# Minibinder replacements against a bacterial acetyltransferase

The target is a bacterial acetyltransferase.

Target sequence: MRVWKMDIGEGAIISRSAKLDKTNPRGIHIGKYSVVAFGAAILTHDWVNDRNRDVRIGDNCFIGAHAIILPGVTIGDNCIVSAASVVARDIPAGSLVAGNPARVVESNVKTTHYGIRVRERIEPPESHYVESRNPAEPRQR

Starting binder sequence: NFKEDLLELFRKYRGKLKKDPEKIRKEFEKVAKKYVEEAGGKFSEKEKQYVIDIADFIFEQGQNLGSEEDFEELVDLFVN

All structures and outcomes here come from computational predictions of the binding interface, not from measurement.

## D53K + F78V

Is this candidate predicted to bind more poorly than the current lead, here the starting design?

Result: Yes, far more poorly, and it cannot be placed reliably. In the lead, binder D53 in helix 3 touches target V118, while binder F78 in helix 4 rests against target F62 and I116. Lysine reverses a charge near target R117 and R119, and valine removes an aromatic ring. Either could be responsible.

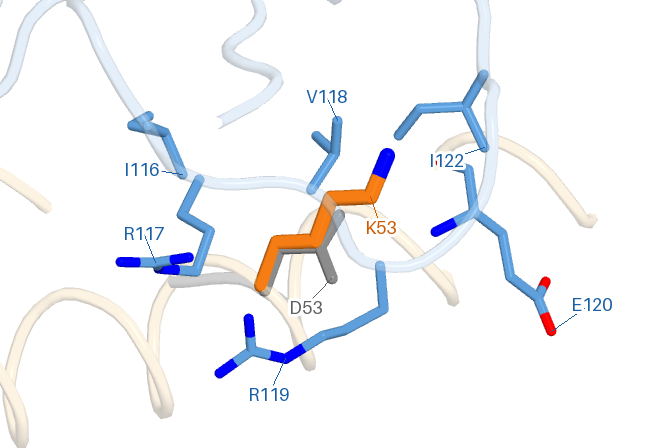
D53K overlaid on the earlier pose near target R117, V118 and R119, with the old side chain gray, the new one orange and target residues blue. In every panel, a dashed line is a polar contact in that particular model; the text follows the consensus of the predictions, so the two can differ.

## K46F + E60D + E73D + L77R

Do these replacements affect predicted binding?

Result: They seem to: binding weakens sharply, with no dependable pose. In the lead, binder K46 touches target E123, binder E60 pairs with target R117, and binder E73 and L77 lie against target F38. Putting a charged arginine on that aromatic patch is a plausible cost, but it is not tested alone.

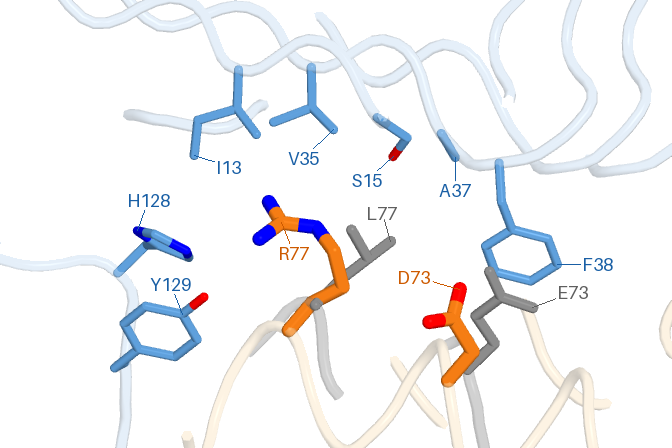
L77R and E73D overlaid on the earlier pose near target A37, F38 and H128.

## F2M + F57W

Would the model prefer this candidate over the current lead?

Result: No, the lead is predicted to bind far better, and the candidate's position is uncertain. Binder F2 normally meets target V130 and S132, and binder F57 fits among target F62, I80, G115 and I116. Tryptophan may be too bulky there, though losing the F2 ring could also matter.

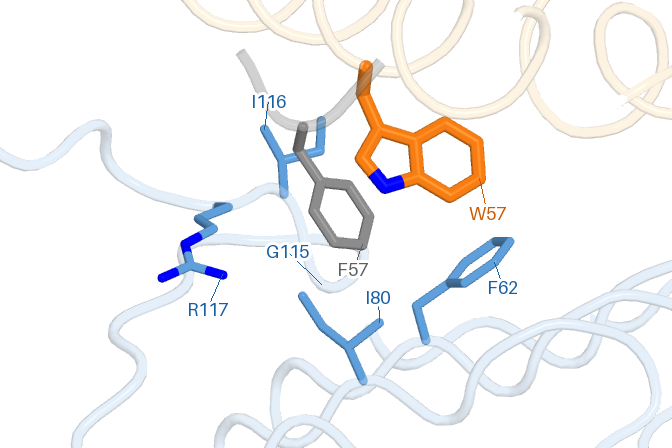
F57W beside target F62, I80, G115 and I116.

## K42W + I54W

Does this candidate gain or lose predicted affinity relative to the current lead?

Result: It loses affinity. Binder loop position 42 gives up target P135 and A136. In helix 3, binder W54 keeps target I116 but trades V130 for P135. The binder shifts, gaining contacts through helix 4 while its F2 leaves target V130 and S132. The larger side chain at 54 may be forcing this move.

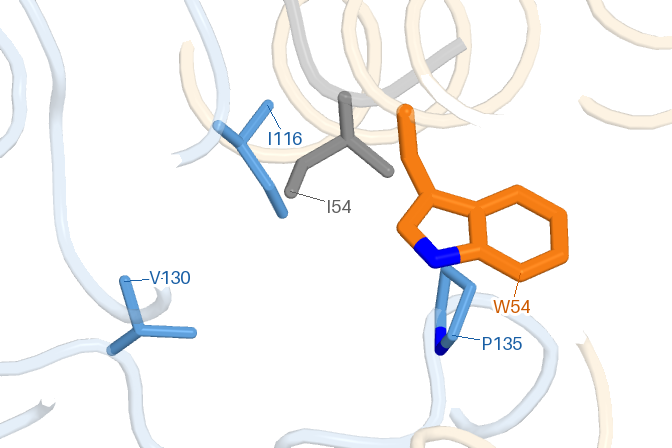
I54W beside target I116, V130 and P135.

## I54V + D56P + E60Y + E73K

Is this set predicted to enhance affinity, reduce it or leave it alone?

Result: It reduces affinity greatly and leaves no trustworthy pose. The replacements remove the salt bridges from binder D56 and E60 to target R119 and R117, and alter side chains facing target I116, V130 and F38. Proline may also disrupt helix 3, but the effects cannot be separated.

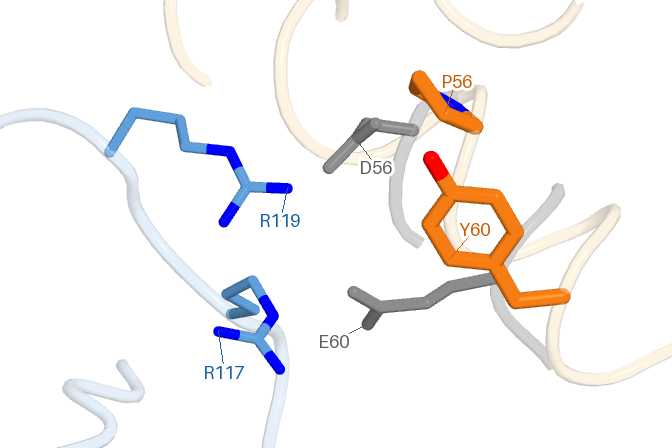
E60Y and D56P overlaid on the earlier pose near target R117 and R119.

## F2R + E38L + I54L + F57E

In the model, do these replacements tighten or loosen the complex?

Result: They loosen it greatly, and no clear pose emerges. Binder F2, I54 and F57 cover a largely nonpolar surface including target V130, I116 and F62, whereas binder E38 only grazes target N134. Bringing charges onto that surface at 2 and 57 is probably costly.

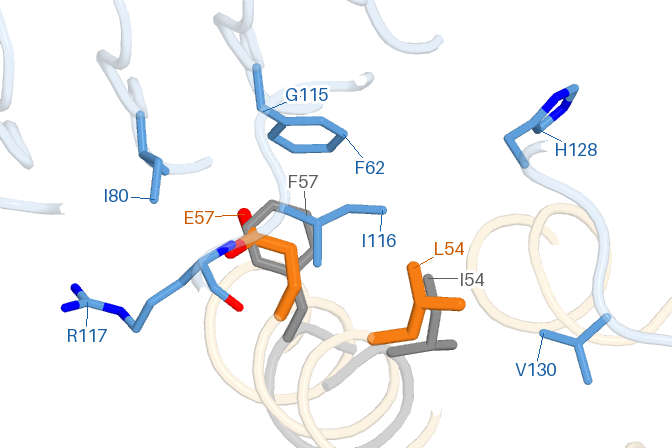
F57E and I54L overlaid on the earlier pose near target F62, I116 and V130.

## E73G

Is the E73G candidate a poorer predicted binder than the current lead?

Result: Yes, a poorer one. Binder E73 lies against target F38, which glycine hardly reaches. Farther away, binder K3 and Y35 lose hydrogen bonds to target S132 and R133. The glutamate's carbon chain probably helps cover the ring, and glycine may also destabilize helix 4.

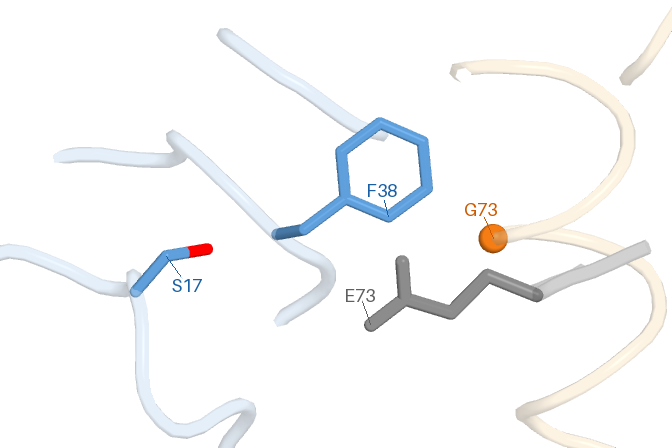
E73G beside target S17 and F38.

## N64L

Does N64L affect predicted binding?

Result: It seems to: binding improves, and this candidate becomes the current lead. Binder N64 in helix 3 touches only target A83, while leucine reaches S82 as well. A nonpolar side chain probably covers these small residues better. The gain comes even though binder Y35 loses contact with target R133 and N134.

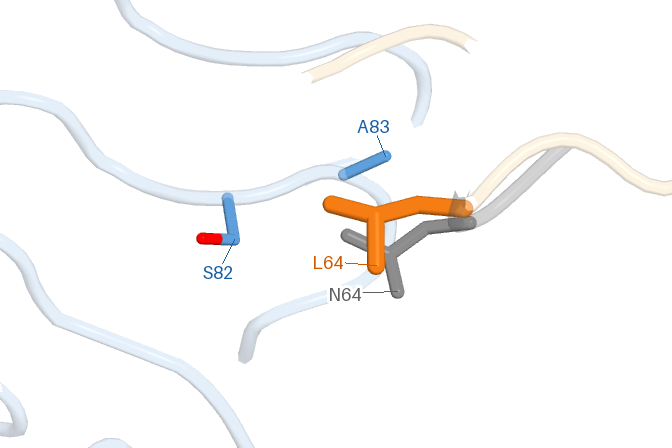
N64L beside target S82 and A83.

## N1L + Y35K + Y50S + F78G

Would the model prefer this candidate over the current lead?

Result: No, the lead's predicted binding is far better, and the candidate has no reliable placement. In the lead, binder N1 hydrogen-bonds to target S132. Binder Y35, Y50 and F78 rest against target residues including P135, P125 and F62, respectively, and bond to the target's backbone. Removing these rings together probably strips away too much contact surface.

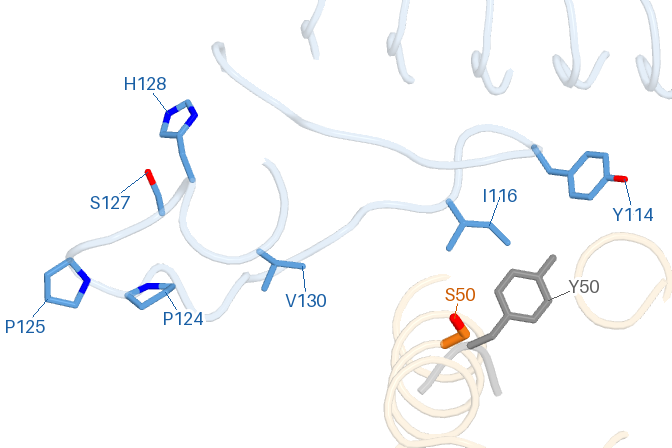
Y50S beside target I116, P125 and H128.

## E38T

Does the E38T candidate gain or lose predicted affinity?

Result: It loses affinity. Binder E38 in helix 2 only brushes target P135, and threonine makes no lasting contact. The pose shifts, and binder N1, F2 and Y35 lose interactions along target V130 to S132. Threonine's branched side chain suits helices poorly, so the effect may be indirect.

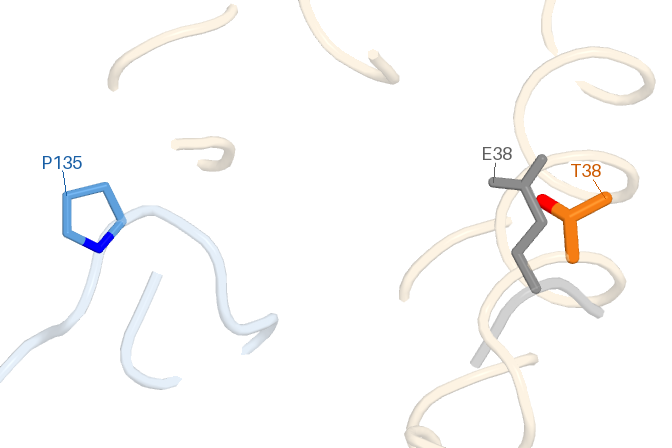
E38T beside target P135.

## L17M + V31A + F57Q + E60K

Is this set predicted to enhance affinity, reduce it or leave it alone?

Result: It enhances affinity, and the whole set enters the current lead. Binder Q57 gives up the ring's contacts with target F62 and I80, keeps I116, and hydrogen-bonds to the backbone of G115 and R117. Binder Q61 gains a bond to the backbone of target A83. These bonds may outweigh some lost packing and the apparent drawback of binder K60, which swaps a salt bridge with target R117 for a like charge. Binder positions 17 and 31 have no stable target contact. No single replacement can take the credit.

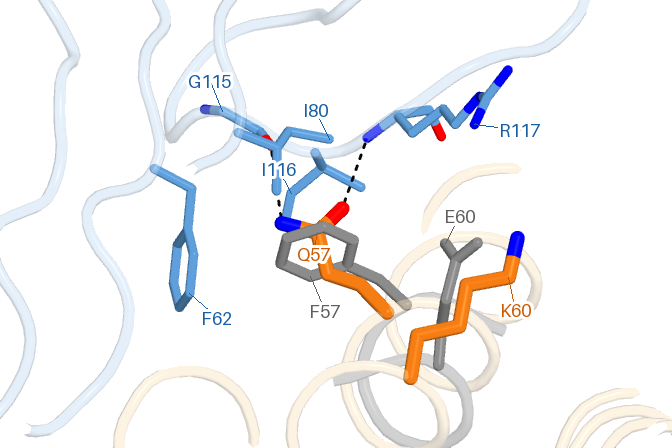
F57Q and E60K beside target F62, G115, I116 and R117.

## D20L

In the model, does D20L tighten or loosen the complex?

Result: It loosens it greatly, leaving the pose uncertain. Binder D20 sits in a loop without lasting target contact, so the interface offers no explanation. Aspartate may help shape the binder's own fold.

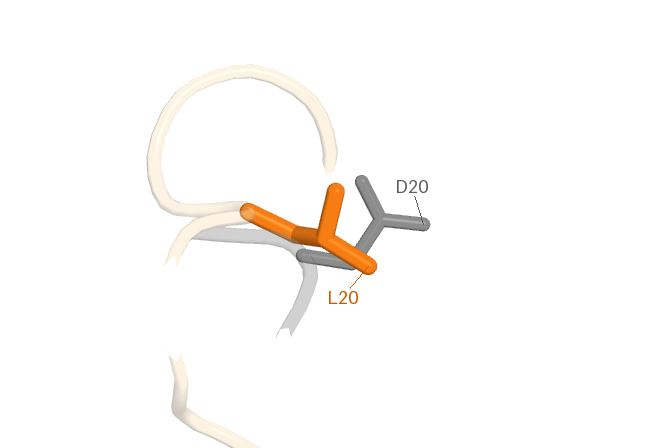
D20L overlaid on the earlier pose, with no target residue close enough to draw.

## Q57N

Is the Q57N candidate a poorer predicted binder than the current lead?

Result: Yes, a far poorer one. Binder N57 touches target I116 and R117 and still bonds to the R117 backbone, but the hydrogen bond to G115 is gone. Asparagine carries the same amide on a chain one carbon shorter, suggesting that glutamine's reach matters.

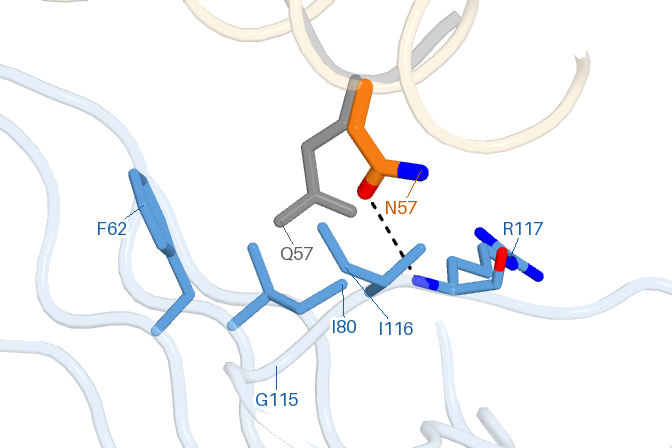
Q57N beside target G115, I116 and R117.

## K42G + Q61E + L64Y + V79L

Do these replacements affect predicted binding?

Result: They seem to: binding weakens sharply. Binder E61 keeps target F62 and the bond to A83 but loses S82, while binder Y64 retains leucine's partners. Binder G42 and L79 lose their hold on the target's tail, as do hydrogen bonds from binder N1, K3 and Y35 to target S132 and E131. This scattered damage may add up.

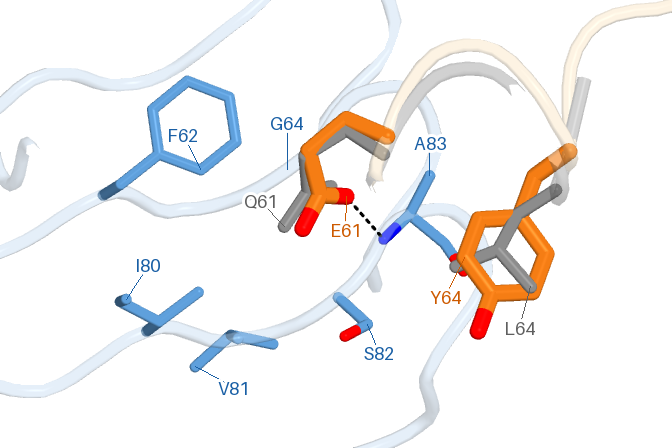
Q61E and L64Y beside target F62, S82 and A83.

## F2W + V51I + E73Q + F78R

Would the model prefer this candidate over the current lead?

Result: No, the lead is predicted to bind far better, and the candidate cannot be positioned with confidence. Binder F2 and V51, both enlarged here, normally meet target V130, and binder E73 meets target F38. Arginine at 78 would bring a charge against nonpolar target F62 and I116, a likely but unproven cause.

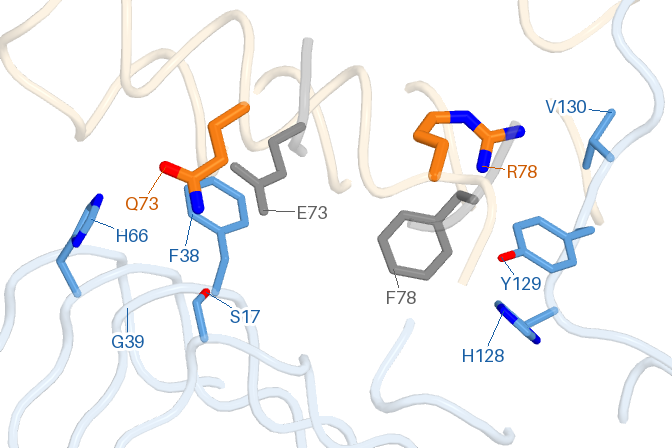
F78R and E73Q overlaid on the earlier pose near target F38, H128 and V130.

## F10Y + D20L

Does this candidate gain or lose predicted affinity?

Result: It loses a great deal, with no dependable pose. Neither binder F10 in helix 1 nor D20 holds the target in the lead. D20L alone has a similar outcome, so this says little about F10Y.

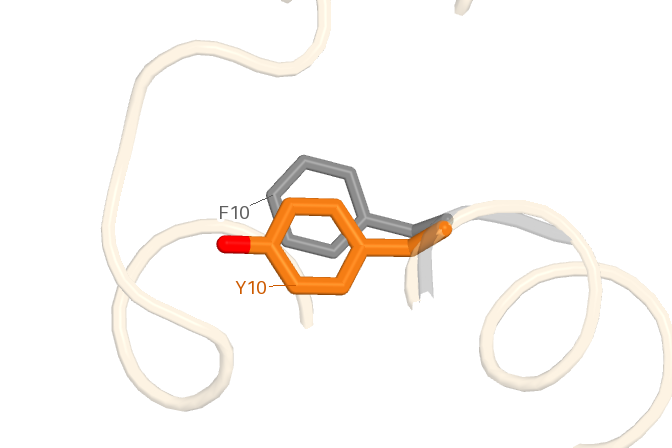
F10Y overlaid on the earlier pose, with no target residue close enough to draw.

## K42R + F43L

Is this pair predicted to enhance affinity, reduce it or leave it alone?

Result: It enhances affinity, and both replacements join the current lead. Beforehand, binder K42 only skims target R133 and P135, and F43 makes no consistent contact. Now binder R42 rests on target A136 and L43 on P135, while binder F2 regains packing against target S132. The pair appears to seat this loop better on the target's tail.

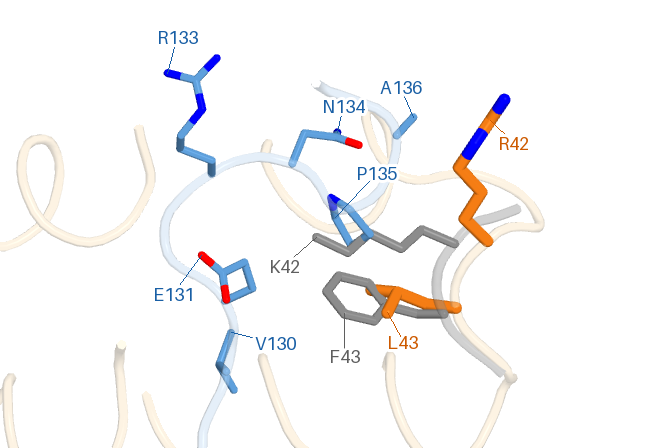
K42R and F43L beside target P135 and A136.

## E37D

In the model, does E37D tighten or loosen the complex?

Result: Neither; the modelled complex ranks about the same, and the current lead stays. Binder position 37 in helix 2 keeps its charge and makes no lasting target contact with either side chain.

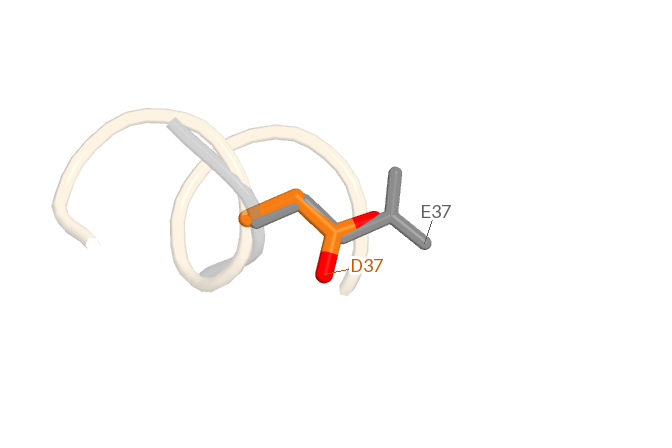
E37D, with no target residue close enough to draw.

## The final design

The best design carries L17M + V31A + K42R + F43L + F57Q + E60K + N64L. It has a confidently modelled interface and is predicted to bind far better than the start.

Final binder sequence: NFKEDLLELFRKYRGKMKKDPEKIRKEFEKAAKKYVEEAGGRLSEKEKQYVIDIADQIFKQGQLLGSEEDFEELVDLFVN

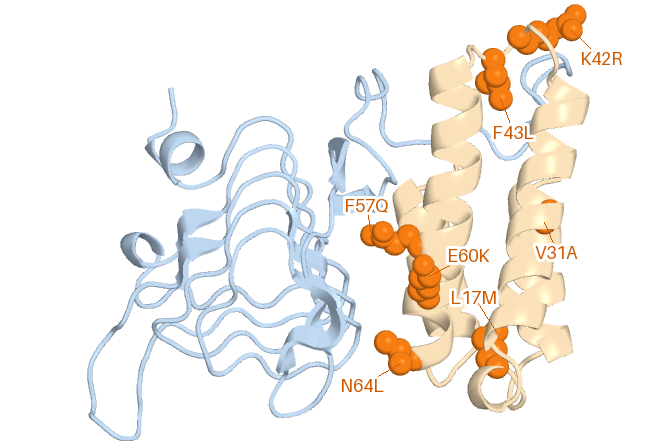
The whole final complex, with the target pale blue, the binder pale orange and side chains that differ from the start as orange spheres.

## What the target wants from a binder

The predictions favor nonpolar and aromatic side chains over target F62, I116 and V130, supplied by binder F2, Y50, V51, I54, L77 and F78. Binder D70, E73 and L74 cover target F38, and Y35, R42 and L43 hold the tail around target P135. Most were changed only in groups, if at all, so their individual importance is inferred.

The predictions also favor hydrogen bonds to the target's backbone: from binder F2, Y35, Y50, F78 and N80 along target H128 to R133, and from binder Q57 and Q61 at target G115, R117 and A83. Single replacements support glutamine over asparagine at binder 57, leucine over asparagine at 64, and keeping D20, E38 and E73. The lead can do without salt bridging from position 60.

The modelled outcomes argue against new charges on the nonpolar patches, tryptophan at binder 54 or 57, and glycine or proline in the contacting helices. They also caution against assuming that a residue away from the interface is free to change.